Our target is a STAS-like domain-containing protein from Coprobacillaceae, or possibly one domain of it. The site we are looking at is made mostly of loops, with a few residues from neighboring helices.

Target sequence: MEIEIVQYAQGDTAVSYDEGKKCYAEIKKCLNKNERIILNFKDVNYVITAFLNPIIGDLIMENDENIMNRIEIENANNDILNKIKIVKDGALLKRNDLDEE

Starting minibinder, 75 residues: SNRMREIFEKYAEKIIKAVKKSPELQAKATEALKKLDAMKTAEEMKKLAEKFAEKFKGLSKEASDALSEMAKALN

Backbone model:
């Protein structure tokens, strides 16, 4: 299943937490069907971490820690890739803290 | 800090919504957000937000006001 991130943006800029939550709801539907997921960032120039938090962060917190192996990122520029890494690393650390309790 | 980033993200959405109907202003607002996003301290971000608020005064009052509010929150 290919998800076009630009559909959740304002122009070429994804800054809405609420739109990120809608995108995550679509990802969850694909996961429930055991579908391969492609997050396509074509025509997306800029994102903020508030947009990425539900798509990446909640995904990691609510699923198996290896869930990112089922997600392919396409056409993301370097700034977007760096922010995805930051959100992913933060969620994995938070997940590990919960396991220690 | 987390407080600085929370303030930035709240107002980033407000700023983009304020220029939603103008592709030209969206491009200008996105470039401003990229520069604000790169600031490492609240003081740097506050000063830059004040400069962008002035720049947007003649372009979008709503975007200029949102940038001014961001700067005040960063005090």
């Amino acid at each position: 299943m290919e998800i076009e991130i630009v559909q959740y943006a304002q122009g070429d800029t994804a800054v809405s937490y609420d739109e990120g939550k809608k995108c995550y709801a679509e990802i969850k539907k694909c996961l429930n069907k055991n579908e391969r997921i492609i997050l396509n960032f074509k025509d997306v120039n800029y994102v903020i971490t508030a947009f990425l938090n539900p798509i990446i962060g909640d995904l990691i917190m609510e699923n198996d820690e290896n869930i990112m192996n089922r997600i392919e990122i396409e056409n993301a520029n370097n700034d977007i890739l760096n922010k995805i890494k930051i959100v992913k690393d933060g969620a994995l650390l938070k997940r590990n803290d919960l396991d220690e309790e | 800090s987390n407080r600085m980033r929370e303030i930035f993200e709240k107002y980033a959405e407000k700023i983009i919504k304020a220029v939603k109907k103008s592709p030209e202003l969206q491009a200008k607002a996105t470039e401003a957000l990229k520069k604000l996003d790169a600031m490492k301290t609240a003081e740097e971000m506050k000063k830059l937000a004040e400069k962008f608020a002035e720049k947007f005064k003649g372009l979008s009052k709503e975007a200029s006001d949102a940038l001014s509010e961001m700067a005040k929150a960063l005090n």

Nothing here is measured in a lab: the structures are computed, and so is every outcome.

The binder's first helix lies against target Gln10, Thr13, Val15, Ser16 and Ile48 through Ala50. Its second helix meets target Thr13, Asn45, Tyr46 and Lys83. We compare each mutant with the best design so far, which we call the template. Edited residues always belong to the binder.

## Glu9 to Lys

Glu9, in the first helix, rests against target Ile48, Thr49 and Ala50, hydrogen bonding to Thr49 and the Ala50 backbone. For Glu9 to Lys, the computed result is much weaker binding. No reliable binding arrangement emerges. Lysine reverses the charge and cannot accept hydrogen bonds, which probably matters here.

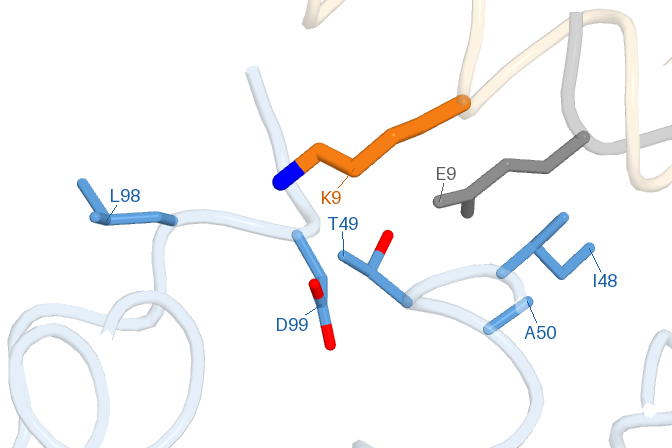
Glu9 to Lys near target Ile48, Thr49 and Ala50, with the old side chain gray, the new one orange and target residues blue. Throughout, dashed lines are the polar contacts of just the one model drawn; the text follows the consensus of the predictions, so the two can differ.

## Glu9 to Tyr

Now Glu9, with those same contacts, becomes tyrosine. With this edit in place, the binder is predicted to bind far worse, and its position is uncertain. Tyrosine can hydrogen bond, but one hydroxyl on a bulky ring seems a poor substitute for a carboxylate.

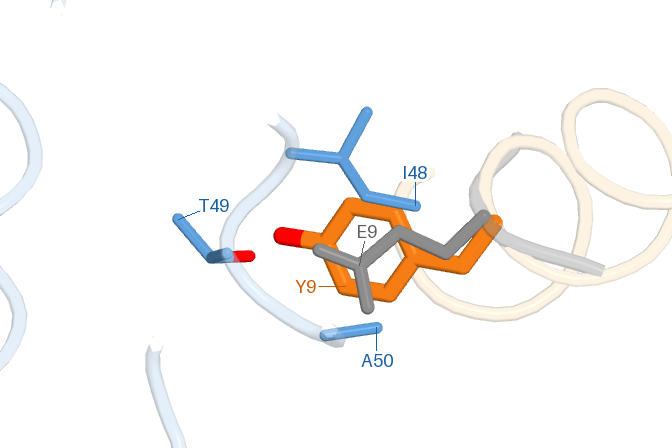
Glu9 to Tyr, overlaid on the template's pose, beside target Ile48, Thr49 and Ala50.

## Glu13 to Gln

One turn along, Glu13 touches and hydrogen bonds to target Ser16. Relative to the template, Glu13 to Gln makes a poorer predicted binder. The binder shifts, with Gln13 bonding to the backbone of target Val15 and Tyr17 and touching Ala50. Other contacts form, but binder Ile16 leaves target Gln10 and Thr13, so the shift may cost more than it gains.

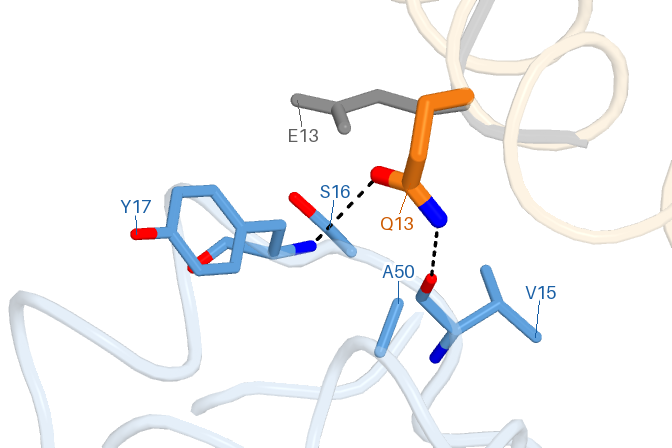
Glu13 to Gln near target Val15, Ser16, Tyr17 and Ala50, with the template overlaid on the new pose.

## Thr30 to Leu

In the second helix, Thr30 hydrogen bonds to target Thr13 and leans on Tyr46. We model Thr30 to Leu, and it appears to impair binding. Leucine touches target Thr13 and Val15 but has no hydroxyl to offer. Binder Lys34 also loses its bond to target Asn45, suggesting that a small polar residue fits better.

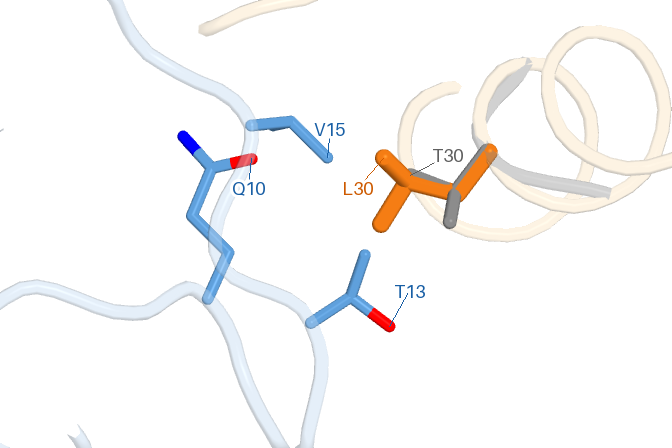
Thr30 to Leu near target Gln10, Thr13 and Val15, with the template overlaid on the new pose.

## Glu9 to Ala, Glu31 to Asp

This mutant pairs Glu9 to Ala, at the target's Ile48 to Ala50 stretch, with Glu31 to Asp, where the old residue grazes target Asn45. The computed binding is much weaker, with no dependable pose. Losing Glu9's hydrogen bonds is the likelier cause, though we cannot separate the edits.

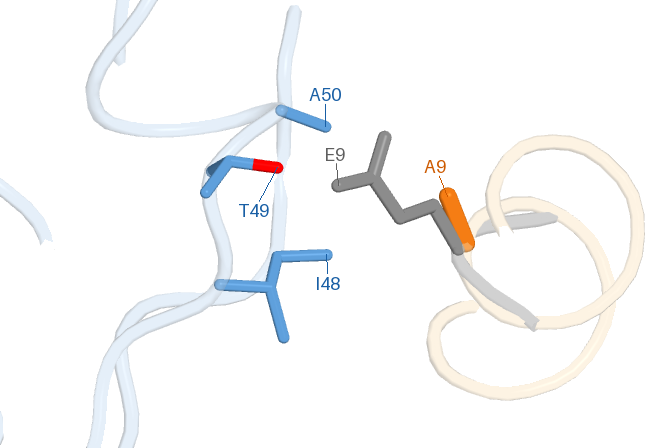
Glu9 to Ala, overlaid on the template's pose, beside target Ile48, Thr49 and Ala50.

## Ala12 to Gly

Ala12, in the first helix, only brushes target Val15 and Ile48. With Ala12 to Gly, the binder is expected to bind worse. Glycine keeps no lasting contact, and the binder moves: Glu9 loses its hold on target Ile48, Thr49 and the Ala50 backbone, while Glu13 approaches the like-charged target Asp18. Alanine's methyl may help steady and seat the helix.

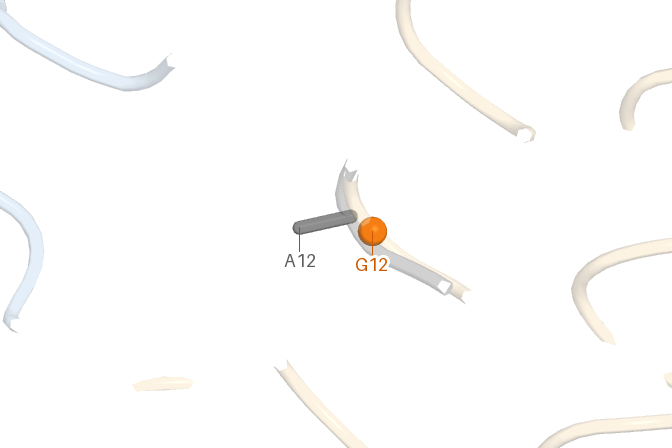
Ala12 to Gly, with the template overlaid on the new pose and no target residue close enough to draw.

## Glu9 to Trp

We return to Glu9 and its bonds to target Thr49 and Ala50. Compared with the template, Glu9 to Trp makes a far poorer predicted binder, with no convincing placement. A large hydrophobic surface apparently cannot replace the carboxylate's hydrogen bonds.

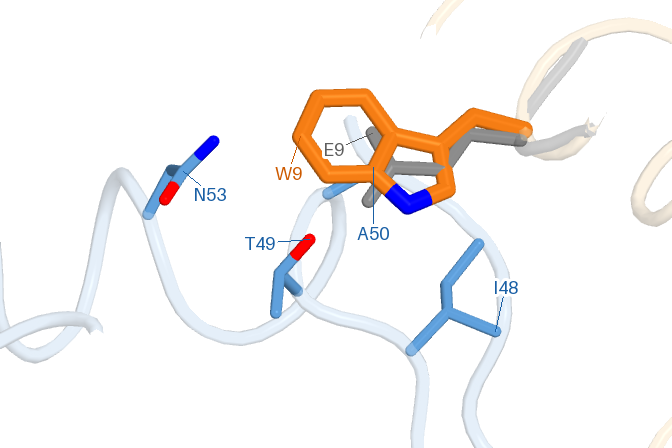
Glu9 to Trp, overlaid on the template's pose, near target Ile48, Thr49, Ala50 and Asn53.

## Leu33 to Tyr

Leu33, in the second helix, sits against the ring of target Tyr46. Modeling Leu33 to Tyr, we see binding sharply impaired. The complex has no trustworthy arrangement, so we can only guess that a second ring crowds this spot.

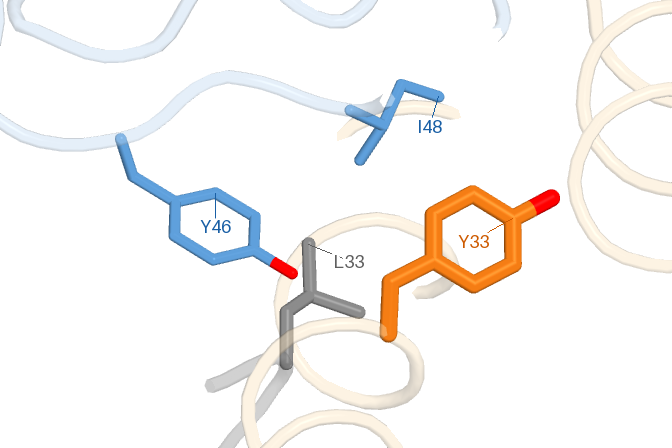
Leu33 to Tyr beside target Tyr46 and Ile48.

## Glu13 to Leu

Here Glu13, the partner of target Ser16, becomes leucine. The calculation gives weaker binding. Leucine settles against target Val15 without a hydrogen bond, and binder Glu9 trades contacts with target Thr49 and Ala50 for Tyr17. Disturbing Glu9 may be part of the cost.

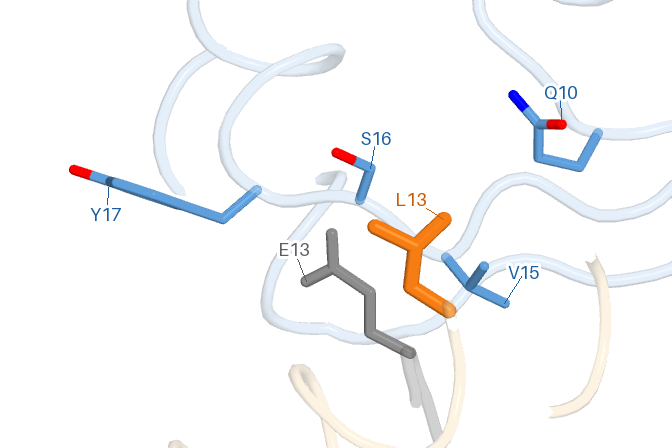
Glu13 to Leu near target Gln10, Val15, Ser16 and Tyr17.

## Lys34 to Ile

Lys34, in the second helix, hydrogen bonds to target Asn45 and lies along Tyr46. With Lys34 to Ile, the binder is predicted to bind much worse, and no clear pose survives. Isoleucine lacks both lysine's reach and its amino group, so it presumably cannot serve both partners.

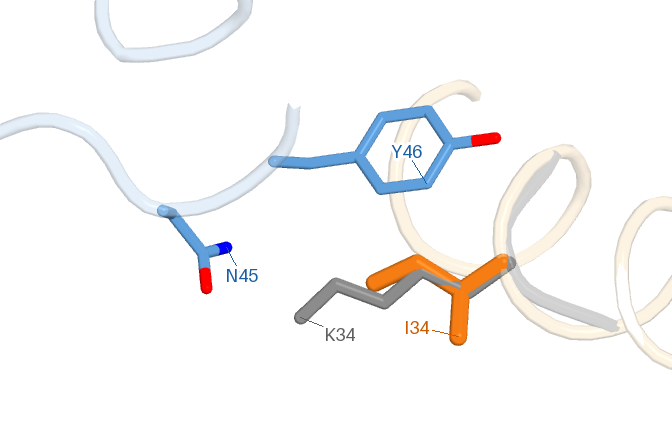
Lys34 to Ile, overlaid on the template's pose, beside target Asn45 and Tyr46.

## Glu13 to Gln, Asp37 to Glu

Glu13 to Gln, at target Ser16, now comes with Asp37 to Glu. Asp37, in the second helix, hydrogen bonds to target Tyr46 and forms a salt bridge with Lys83. Against the template, the pair makes a better predicted binder, and both edits carry forward.

Gln13 touches target Val15. Glu37 keeps both of aspartate's interactions, and its extra methylene lets it rest on Tyr46 too. Since Gln13 alone fared worse, Glu37 probably makes the difference, although we never see it without Gln13.

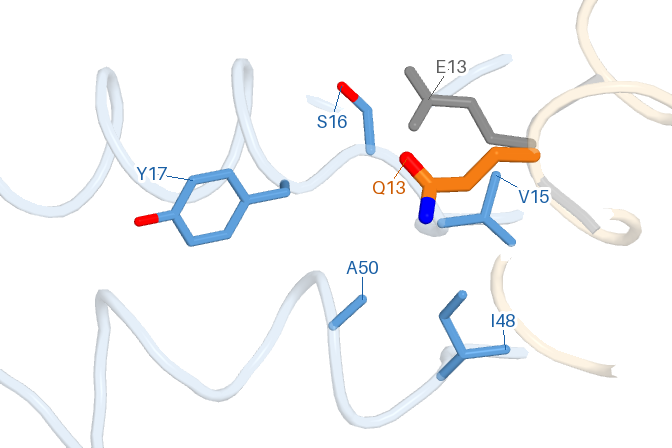
Glu13 to Gln near target Val15, Ser16, Tyr17, Ile48 and Ala50.

## Met39 to Lys

Met39 lies in a binder loop and has no persistent contact with the target. We model Met39 to Lys, and it appears to enhance binding, so Lys39 joins the template. Lysine makes no lasting contact either, which leaves the gain unexplained.

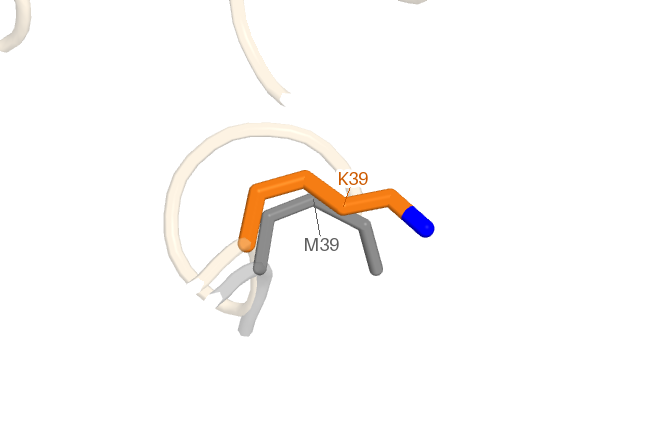
Met39 to Lys, with no target residue close enough to draw.

## Glu9 to Lys, Ala12 to Glu

Glu9 to Lys changes the residue bonded to target Thr49 and Ala50, while Ala12 to Glu changes one that skims Val15 and Ile48. Together they give much weaker computed binding.

In a shifted pose, Lys9 merely touches target Thr49. Glu12 bonds to Tyr46 and Thr49 and pairs with Lys83, while binder Gln13 loses target Val15, Ser16 and Tyr17. A carboxylate one turn away apparently cannot stand in for Glu9, despite its new contacts.

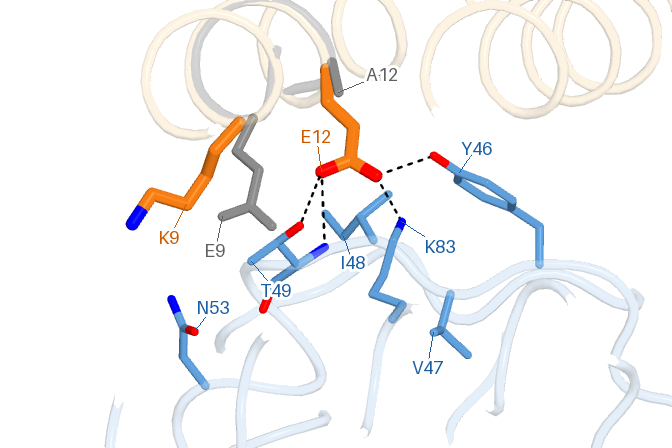
Glu9 to Lys and Ala12 to Glu near target Tyr46, Ile48, Thr49 and Lys83, with the template overlaid on the new pose.

## Lys34 to Val

Lys34 still spans target Asn45 and Tyr46. With Lys34 to Val, the binder is expected to bind far worse. Valine keeps the Tyr46 contact but loses the Asn45 hydrogen bond, so touching the ring seems insufficient. Like isoleucine, it also branches near the backbone, which suits helices less well.

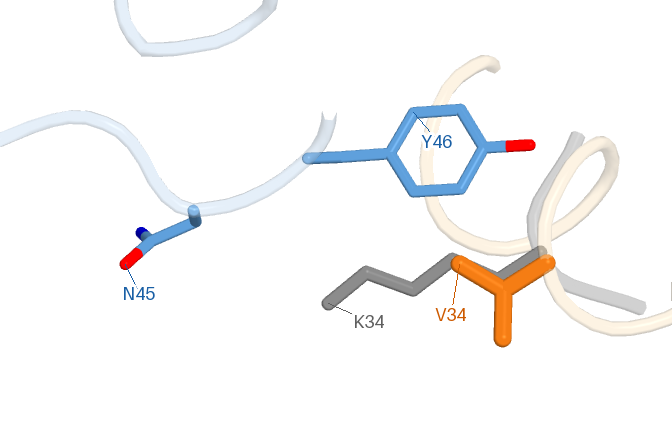
Lys34 to Val beside target Asn45 and Tyr46.

## Gln26 to Ile

Gln26, in the second helix, makes glancing contact with target Gln10 and Gly11. Relative to the template, Gln26 to Ile makes a better predicted binder, and we keep it. Isoleucine nestles against target Gln10, although binder Gln13 lets go of target Val15 and Ser16. A compact hydrophobic group plausibly fits against the carbon portion of Gln10.

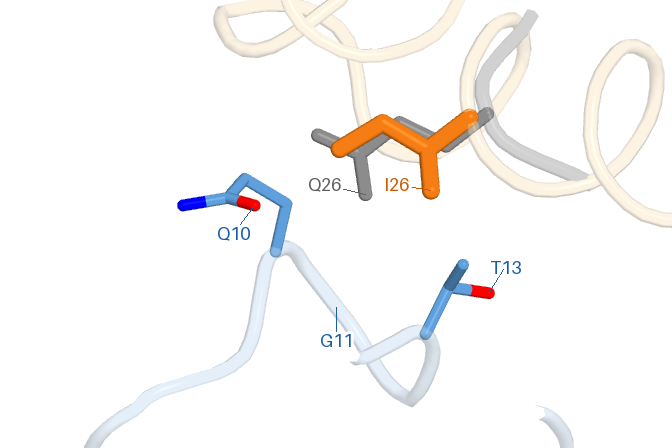
Gln26 to Ile near target Gln10, Gly11 and Thr13.

## Glu9 to Asn, Glu37 to Phe

Glu9 to Asn alters the partner of target Thr49 and Ala50, and Glu37 to Phe alters the partner of Tyr46 and Lys83. In the model, the pair severely impairs binding and leaves the pose unresolved. Asparagine is shorter and neutral, and phenylalanine cannot form a salt bridge, so either could be responsible.

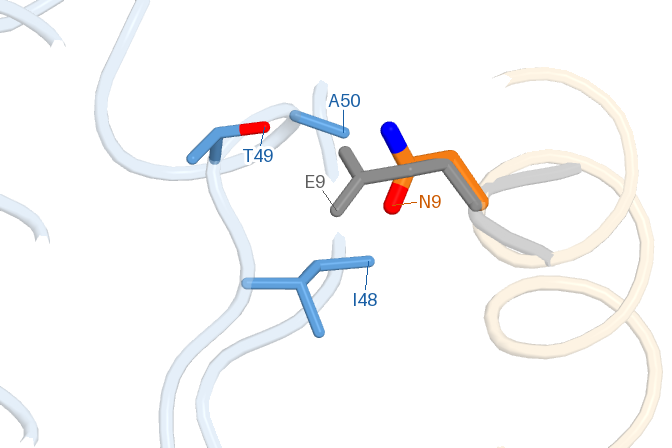
Glu9 to Asn, overlaid on the template's pose, beside target Ile48, Thr49 and Ala50.

## Phe8 to Ala, Ile26 to Leu

Phe8, in the first helix, lightly touches target Tyr46 and Ile48, while Ile26 rests on Gln10. For Phe8 to Ala with Ile26 to Leu, the computed binding is weaker.

Leu26 still meets target Gln10, but Ala8 has no stable contact. Binder Glu9 gains a salt bridge to target Lys83 and loses the Ala50 backbone, and Gln13 loses the Tyr17 backbone. Removing the ring may unsettle the first helix, but neither edit is isolated.

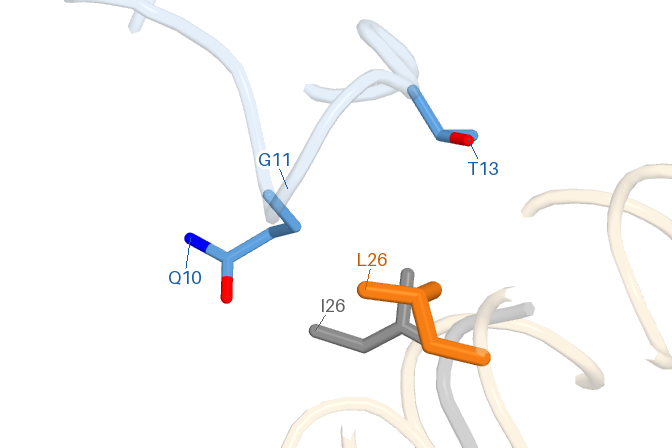
Ile26 to Leu near target Gln10, Gly11 and Thr13.

## Ala12 to Glu, Lys34 to Glu

Ala12 to Glu, next to target Val15 and Ile48, accompanies Lys34 to Glu, at Asn45 and Tyr46. With both in place, the binder is predicted to bind much worse and finds no reliable pose. Crowding at position 12, charge reversal at 34, or both could explain it.

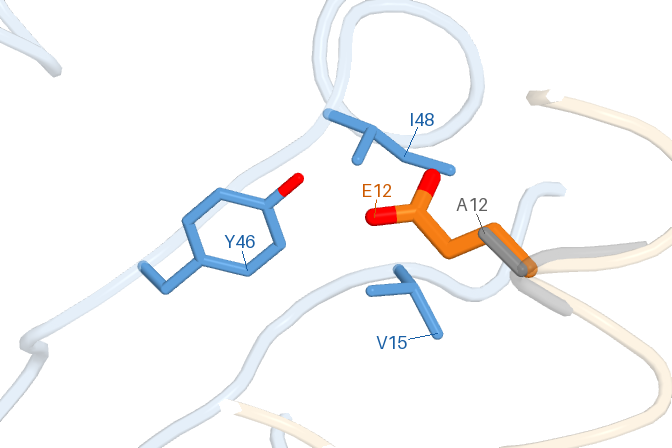
Ala12 to Glu, overlaid on the template's pose, near target Val15, Tyr46 and Ile48.

## What this target wants

The best design overall carries Glu13 to Gln, Gln26 to Ile, Asp37 to Glu and Met39 to Lys. It is predicted to bind far better than the start, with a confidently modeled interface.

Final sequence: SNRMREIFEKYAQKIIKAVKKSPELIAKATEALKKLEAKKTAEEMKKLAEKFAEKFKGLSKEASDALSEMAKALN

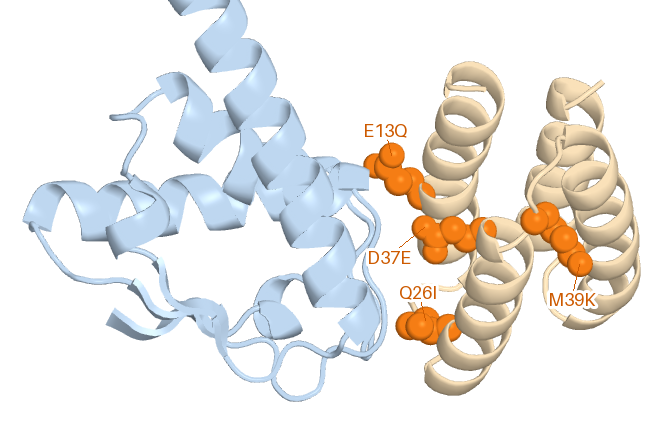
The final complex, with the target pale blue, the binder pale orange and side chains that differ from the start as orange spheres.

On the first helix, the predictions favor glutamate at position 9, hydrogen bonding to target Thr49 and Ala50. Every mutant that replaces it fares far worse. They also favor alanine at 12, and glutamine at 13 when Glu37 accompanies it, with Gln13 reaching the target's Tyr17 backbone. Binder Ile16 and Lys20, never edited, join Ile26 around target Gln10.

On the second helix, they favor surrounding target Tyr46 with Thr30, Leu33, Lys34 and Glu37. Leucine supplies hydrophobic contact of modest bulk, while the other three add polar links to target Thr13, Asn45 and Lys83, respectively. Lys39 is favored too, for reasons the contacts do not reveal.

The predictions argue against glycine at 12, tyrosine at 33, and hydrophobic replacements at 9, 13, 30 or 34. The favored place for a new hydrophobic side chain is position 26, where the original polar residue hardly engages the target.